Q: The target is Mu phage endolysin Lys from Leminorella, or possibly one domain of it: MSTYHTDSAFVRAINYLLSVEGGYVNDPADRGGETKFGISKRAYPHLNIATLTREQAAEIYYTDYWLKARCNKLPFPIALMLFDAAVNHGLKAAVQQLQRAVRVSDDGIIGTKTFEAVRVTNSMQLMMRLAVERSRSYAKIIAGNPNQKRFLDGWFNRLIALVNEVCLDF

The starting nanobody, numbered sequentially along its chain, is: EVQLVESGGGLVQAGESLRLSCAASGSIASMLMAGWYRQPPGKQREGVAAINLLDKIRYAESVKGRFAISKANAKNTVYLQMNSLRPEDTAVYYCKVLHGFNEYWGQGTQVTVSS

Predicted starting complex, target first:
Amino acid sequence: MSTYHTDSAFVRAINYLLSVEGGYVNDPADRGGETKFGISKRAYPHLNIATLTREQAAEIYYTDYWLKARCNKLPFPIALMLFDAAVNHGLKAAVQQLQRAVRVSDDGIIGTKTFEAVRVTNSMQLMMRLAVERSRSYAKIIAGNPNQKRFLDGWFNRLIALVNEVCLDF
Amino acid sequence: EVQLVESGGGLVQAGESLRLSCAASGSIASMLMAGWYRQPPGKQREGVAAINLLDKIRYAESVKGRFAISKANAKNTVYLQMNSLRPEDTAVYYCKVLHGFNEYWGQGTQVTVSS
Repeated sequence: MSTYHTDSAFVRAINYLLSVEGGYVNDPADRGGETKFGISKRAYPHLNIATLTREQAAEIYYTDYWLKARCNKLPFPIALMLFDAAVNHGLKAAVQQLQRAVRVSDDGIIGTKTFEAVRVTNSMQLMMRLAVERSRSYAKIIAGNPNQKRFLDGWFNRLIALVNEVCLDF
Repeated sequence: EVQLVESGGGLVQAGESLRLSCAASGSIASMLMAGWYRQPPGKQREGVAAINLLDKIRYAESVKGRFAISKANAKNTVYLQMNSLRPEDTAVYYCKVLHGFNEYWGQGTQVTVSS
């Protein structure tokens, strides 16, 4: 039995993530190559992407993103925002966004100082600061490569959906 | 500053219905979330229902199919329709909104369901 099924926060997070990720895509123009459930051939060259199941994708997201970002140790709204950012922009960038939001050194390594800063910060305030930090990284990407501005609507649509999802948490 | 005033509570028998209202002093249409929480006697406050800016709704499992949240933006009011009430639904019911980066709470309205 897979261990991710007993992590109810992850089960909710993965159901949300897969609702916003596309299905199977094999577009030659796509930098990631063949992709299913948001899992790309470029990132996992030894996987058969076309036959990847939802359960296999969930296991990959659990082990390589959720646990590596230490999401299981964060309040759910923050965990979901960090998880989505890690999937969309990479683990290091996502952790740096969190570290900037809680005003600690943004070394990309989630450790004791980062956890303490999260613990003492109001969760709604932190959620909003995370949204700001993610928006700042969009601006940095476009400043370095203006051709990326064509993706801006999609990036903000995903961020808007995410913020609205975390606001429904009890 | 947002002020919230709940109304519609009272004493009812099991199986009956109540409709709670929460009147807001600001525009409900611009609030990131509006919702209902309750505090049963001797227990912690718990979430009941919430509606976000995109009109997505979440319910606690214990009230799914019996309670319905809605909002009327023109009246700056959030509603909770409570059907098929049970003694376990007895609680003080609180309205909550998220406006800007702040939470705002009402003073609560008592709902008592007798068997």

A: All structures and binding outcomes here are computed predictions, not measurements.

Q: What does Arg58→Gly do in the nanobody's CDR2?

A: It is computed to be unfavorable. Arg58 forms a salt bridge with target Asp169, hydrogen-bonds to the Leu168 backbone and lies against Leu168 and Phe170, though it also sits near the like-charged Arg12. Glycine has no side chain to replace these contacts, and the mutant has no reliable predicted placement. The starting design remains the parent.

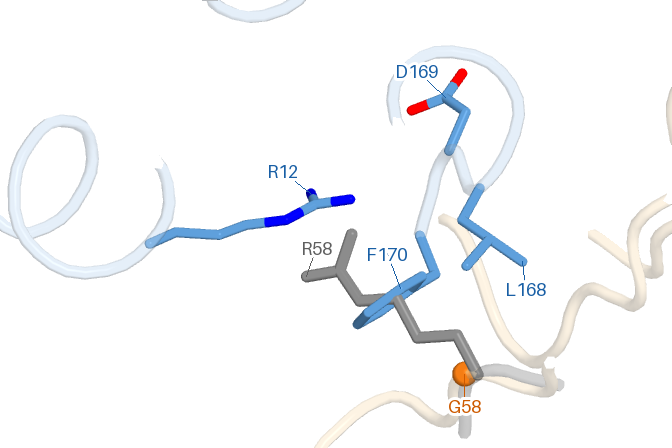
Arg58→Gly near target Arg12, Leu168, Asp169 and Phe170, with the old side chain gray, the new residue orange and target residues blue. Throughout, dashed lines are the polar contacts of just the one model drawn; a bond that most other predictions lack is treated as absent in the text.

Q: And Leu54→Val + Lys56→Ser, in the same loop?

A: The pair is computed to be about neutral, so the parent stays. Valine touches target Asn164 as leucine does. Serine gives up lysine's salt bridge to target Glu165 and only grazes Leu168, while binder Arg58 loses its hydrogen bond to that residue's backbone. These links may count for little, or the mutations may offset each other.

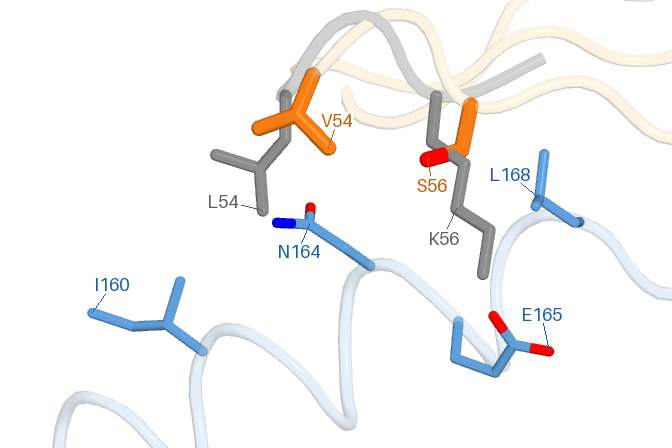
Leu54→Val + Lys56→Ser with target Ile160, Asn164, Glu165 and Leu168.

Q: What about Asn52→Leu, also in CDR2?

A: This mutation is computed to be favorable, and the mutant becomes the parent. Leucine gives up asparagine's hydrogen bond to the target Asn164 backbone but still rests against Asn164 and Leu168, where a nonpolar side chain plausibly fits better. Elsewhere, binder Tyr37 gains a hydrogen bond to target Asp169 and binder Leu53 reaches Val163, while Leu54 and Lys56 lose contacts, including the Glu165 salt bridge.

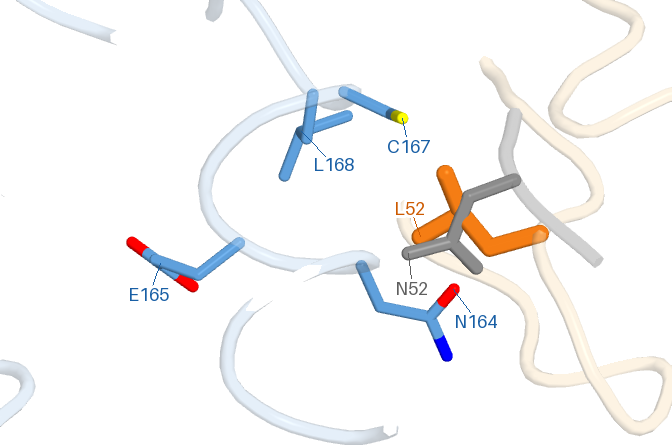
Asn52→Leu with target Asn164, Glu165, Cys167 and Leu168.

Q: How does Leu53→Phe + Phe101→Leu fare, across CDR2 and CDR3?

A: It is computed to be strongly unfavorable, and is dropped. Leu53 nestles against target Ile160, Val163 and Asn164; phenylalanine keeps only Ile160 and the backbone hydrogen bond to Asn164. At 101, leucine retains target Gln125 but trades Met128 for Met124. Either mutation could be responsible.

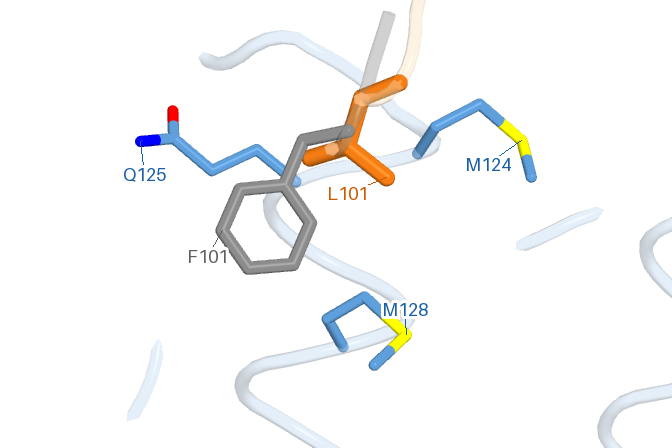
Phe101→Leu with target Met124, Gln125 and Met128.

Q: What happens with Leu53→Lys?

A: The effect is computed to be strongly unfavorable, so Leu53 stays. The backbone hydrogen bond to target Asn164 survives, but the packing against Ile160, Val163 and Asn164 disappears. A charged side chain probably suits this largely nonpolar patch of helix poorly.

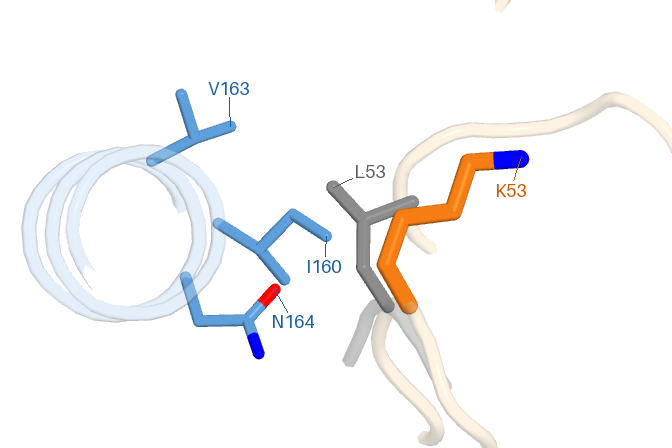
Leu53→Lys with target Ile160, Val163 and Asn164.

Q: And Ala50→Ser, at the start of CDR2?

A: It is computed to make little difference, and is not kept. Alanine touches target Phe170, whereas serine merely brushes Leu168. Binder Tyr37 loses its hold on Asp169 and Phe170, but binder Lys96 hydrogen-bonds to the Phe170 backbone and Leu98 gains packing against Met124 and Phe170. Losses and gains seem to balance.

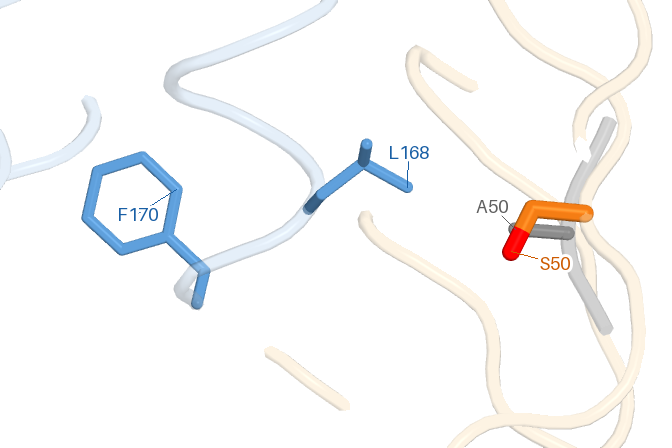
Ala50→Ser with target Leu168 and Phe170.

Q: What comes of Leu53→Tyr + Phe101→Ile?

A: Together they are computed to be unfavorable, leaving the parent unchanged. Tyrosine keeps target Ile160 and the backbone bond but loses packing against Val163 and Asn164. Isoleucine retains target Gln125 and Met128 and adds Met124. The contacts point toward position 53, although the pair cannot establish that.

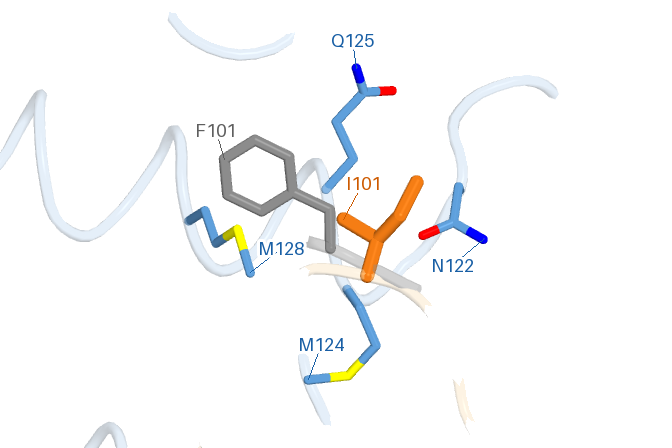
Phe101→Ile with target Asn122, Met124, Gln125 and Met128.

Q: How about Leu52→Ile + Leu53→Tyr?

A: This combination is computed to be strongly unfavorable, and is discarded. The parent's two leucines cover target Ile160, Val163, Asn164 and Leu168, while the mutant cannot be placed with confidence. Earlier branching at 52 or a bulky ring at 53 might disturb that fit.

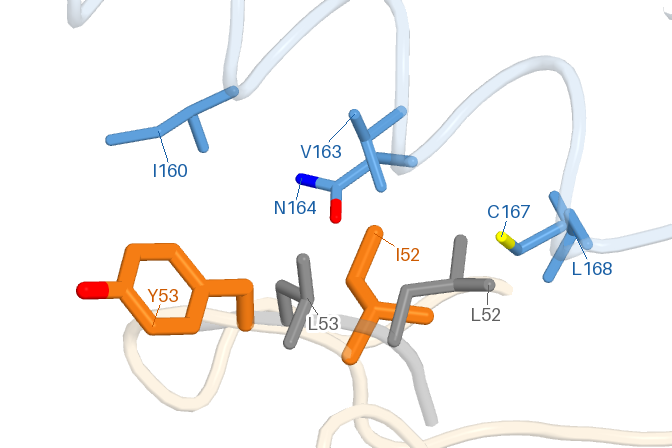
Leu52→Ile + Leu53→Tyr with target Ile160, Val163, Asn164, Cys167 and Leu168.

Q: And Leu53→Ser?

A: Serine is computed to be strongly unfavorable, so leucine remains. No dependable binding arrangement emerges. A small polar side chain presumably cannot cover target Ile160 and Val163 as leucine does.

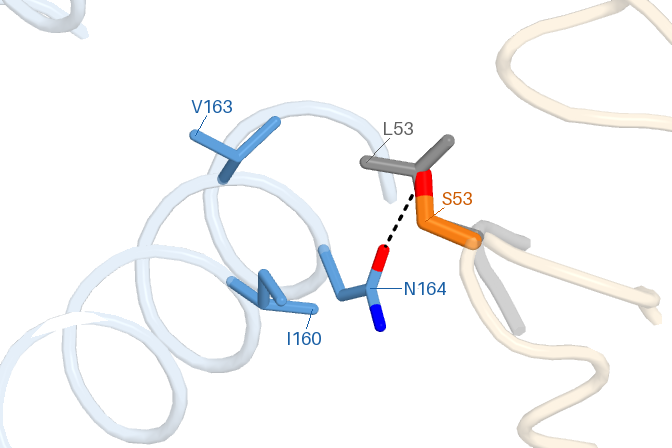
Leu53→Ser with target Ile160, Val163 and Asn164.

Q: What does Leu98→Lys do in CDR3?

A: It is computed to be favorable, and gives the new parent. Leucine simply leans on target Cys167. Lysine hydrogen-bonds to that residue's backbone and forms a salt bridge with Asp169, so a long, positive side chain appears to suit the target's acidic tail. The gain comes despite lost packing between binder Leu32 and target Met128, and between binder Tyr37 and Asp169.

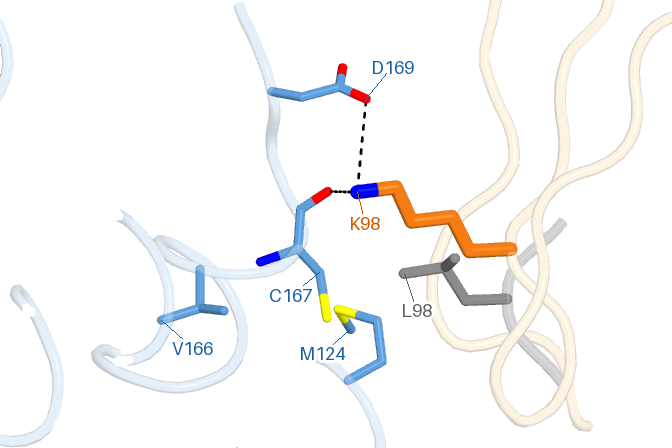
Leu98→Lys with target Met124, Val166, Cys167 and Asp169.

Q: What about Leu54→Arg in CDR2?

A: The mutation is computed to be strongly unfavorable, and the parent stands. Leu54 now rests on target Ile160, but the arginine mutant has no trustworthy placement, so contacts cannot explain the result. One possibility is excess positive charge in a loop already carrying Lys56 and Arg58.

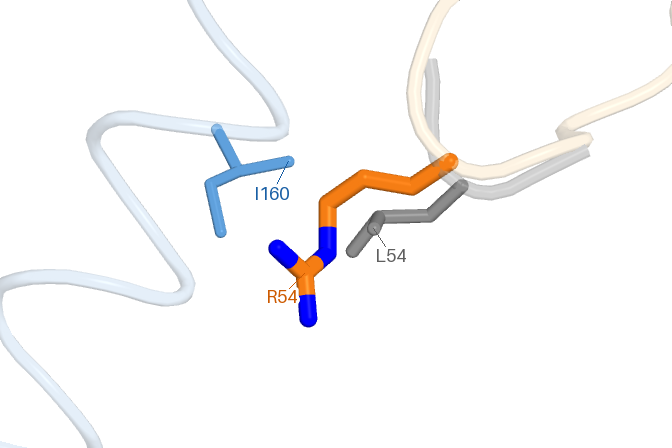
Leu54→Arg laid onto the parent's pose, with target Ile160.

Q: And Lys56→Phe + Phe101→Gln?

A: These are computed to be strongly unfavorable together, and neither is kept. Lys56 hardly reaches target Asn164, whereas phenylalanine lies against Ile160. Gln101 keeps the contact with target Gln125 and adds packing and a backbone hydrogen bond to Asn122. Binder Tyr37 also regains packing on Asp169. These added contacts do not account for the decline.

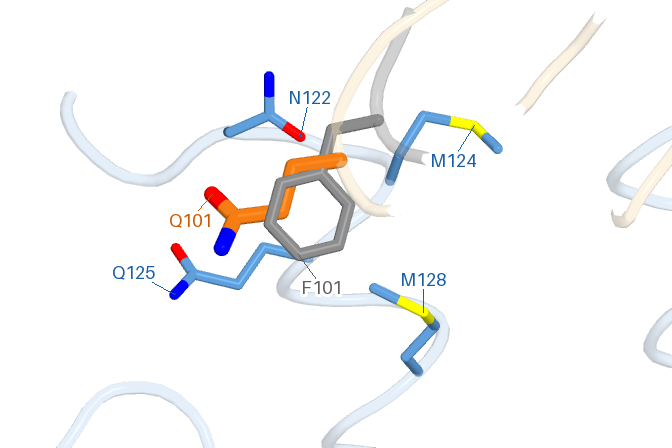
Phe101→Gln with target Asn122, Met124, Gln125 and Met128.

Q: How does Lys98→Met compare?

A: Methionine is computed to be unfavorable, so Lys98 stays. It lies against target Met124 and Cys167 but loses the backbone hydrogen bond and the Asp169 salt bridge. Binder Leu32 and Tyr37 recover packing, while Leu52 loses Cys167 and Leu168, and Arg58 loses a salt bridge to Glu165. Since both leucine and methionine trail lysine, the charged tip probably matters.

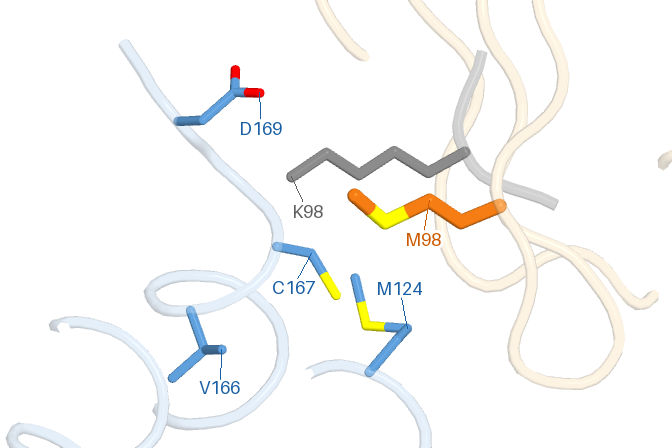
Lys98→Met with target Met124, Val166, Cys167 and Asp169.

Q: What happens with Leu53→Tyr + Tyr59→Ser in CDR2?

A: The result is computed to be strongly unfavorable, and the mutant is set aside. In the parent, Leu53 contacts target Val163 and hydrogen-bonds through its backbone to Asn164, while Tyr59 only skims Phe170. The mutant's position is uncertain. Tyr53 is suspect from the earlier pairs, but it never appears alone.

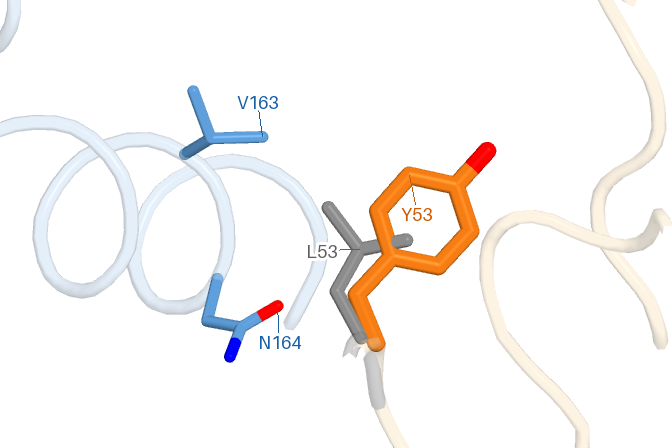
Leu53→Tyr laid onto the parent's pose, with target Val163 and Asn164.

Q: And Leu53→Val?

A: Even this conservative swap is computed to be strongly unfavorable, so Leu53 is retained. Valine keeps the backbone bond to target Asn164 but loses Val163, although binder Leu32 regains Met128. Being nonpolar is apparently not enough: leucine's length and shape seem to matter too.

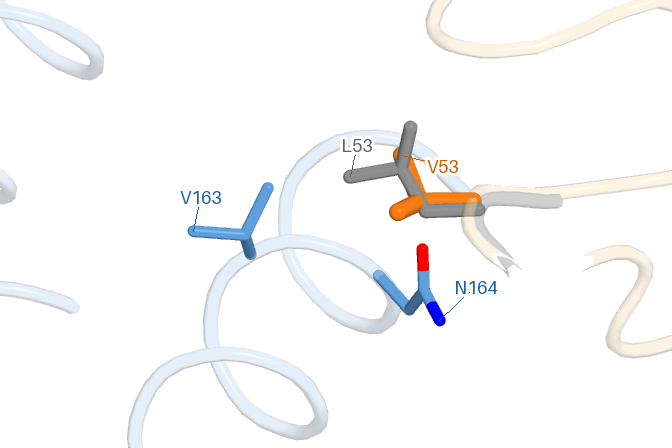
Leu53→Val with target Val163 and Asn164.

Q: What does Leu54→Arg + Lys56→Asp do?

A: The pair is computed to be favorable, and is carried forward. Arginine preserves the contact with target Ile160 and adds a hydrogen bond to Asn157. Aspartate hydrogen-bonds to target Asn164, which lysine scarcely touches, and binder Leu53 regains Ile160. Arg54 alone fares very poorly in the same parent, so its value depends on position 56, perhaps because aspartate offsets its charge. Asp56 is not tested alone.

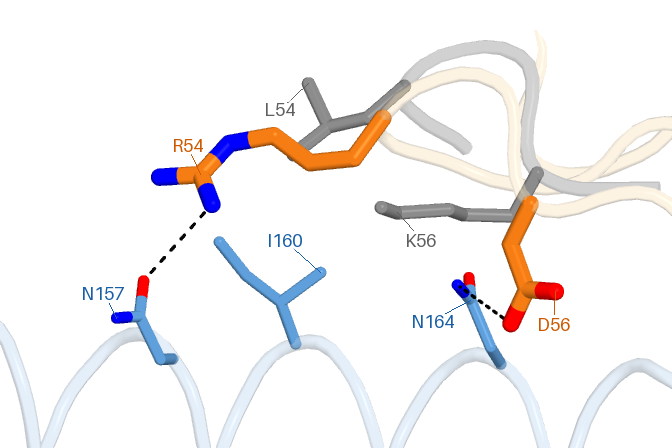
Leu54→Arg + Lys56→Asp with target Asn157, Ile160 and Asn164.

Q: Which design is best overall?

A: The one with Asn52→Leu + Leu54→Arg + Lys56→Asp + Leu98→Lys. It is computed to be far more favorable than the start, with a confidently predicted interface. Its sequence is: EVQLVESGGGLVQAGESLRLSCAASGSIASMLMAGWYRQPPGKQREGVAAILLRDDIRYAESVKGRFAISKANAKNTVYLQMNSLRPEDTAVYYCKVKHGFNEYWGQGTQVTVSS

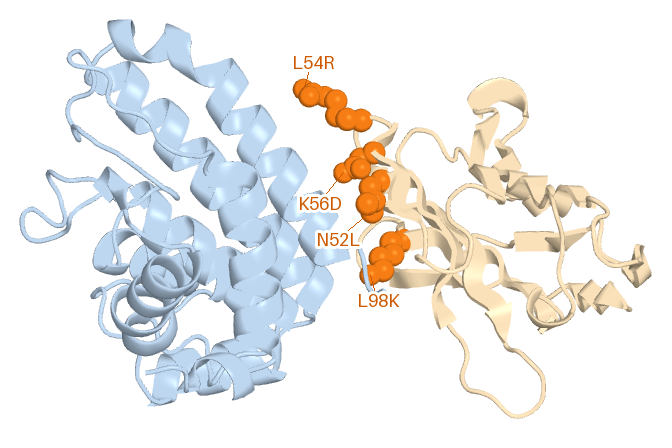
The final complex, with the target pale blue, the nanobody pale orange and side chains that differ from the start as orange spheres.

Q: What does this target want from a binder?

A: The predictions favor nonpolar packing along its last helix and the adjoining tail, flanked by polar partners. Binder Leu52 covers target Asn164, Cys167 and Leu168, and Leu53 sits by Ile160 with a backbone bond to Asn164. Beside them, Arg54 and Asp56 as a pair hydrogen-bond to target Asn157 and Asn164.

Positive side chains suit the acidic residues: binder Arg58 meets target Glu165, while Lys98 and Lys96 meet Asp169. Binder Tyr37 also hydrogen-bonds to Asp169 and joins Ala50 against Phe170. Binder Leu32 touches target Cys167, and Phe101 rests on Gln125 and Met128, though position 101 is only ever changed alongside another.

The predictions argue against glycine at 58, nonpolar residues in place of Lys98, and Arg54 while Lys56 remains. Most consistently they disfavor replacing Leu53: lysine, serine and valine each cost heavily, and every mutant with an aromatic ring there also falls behind its parent.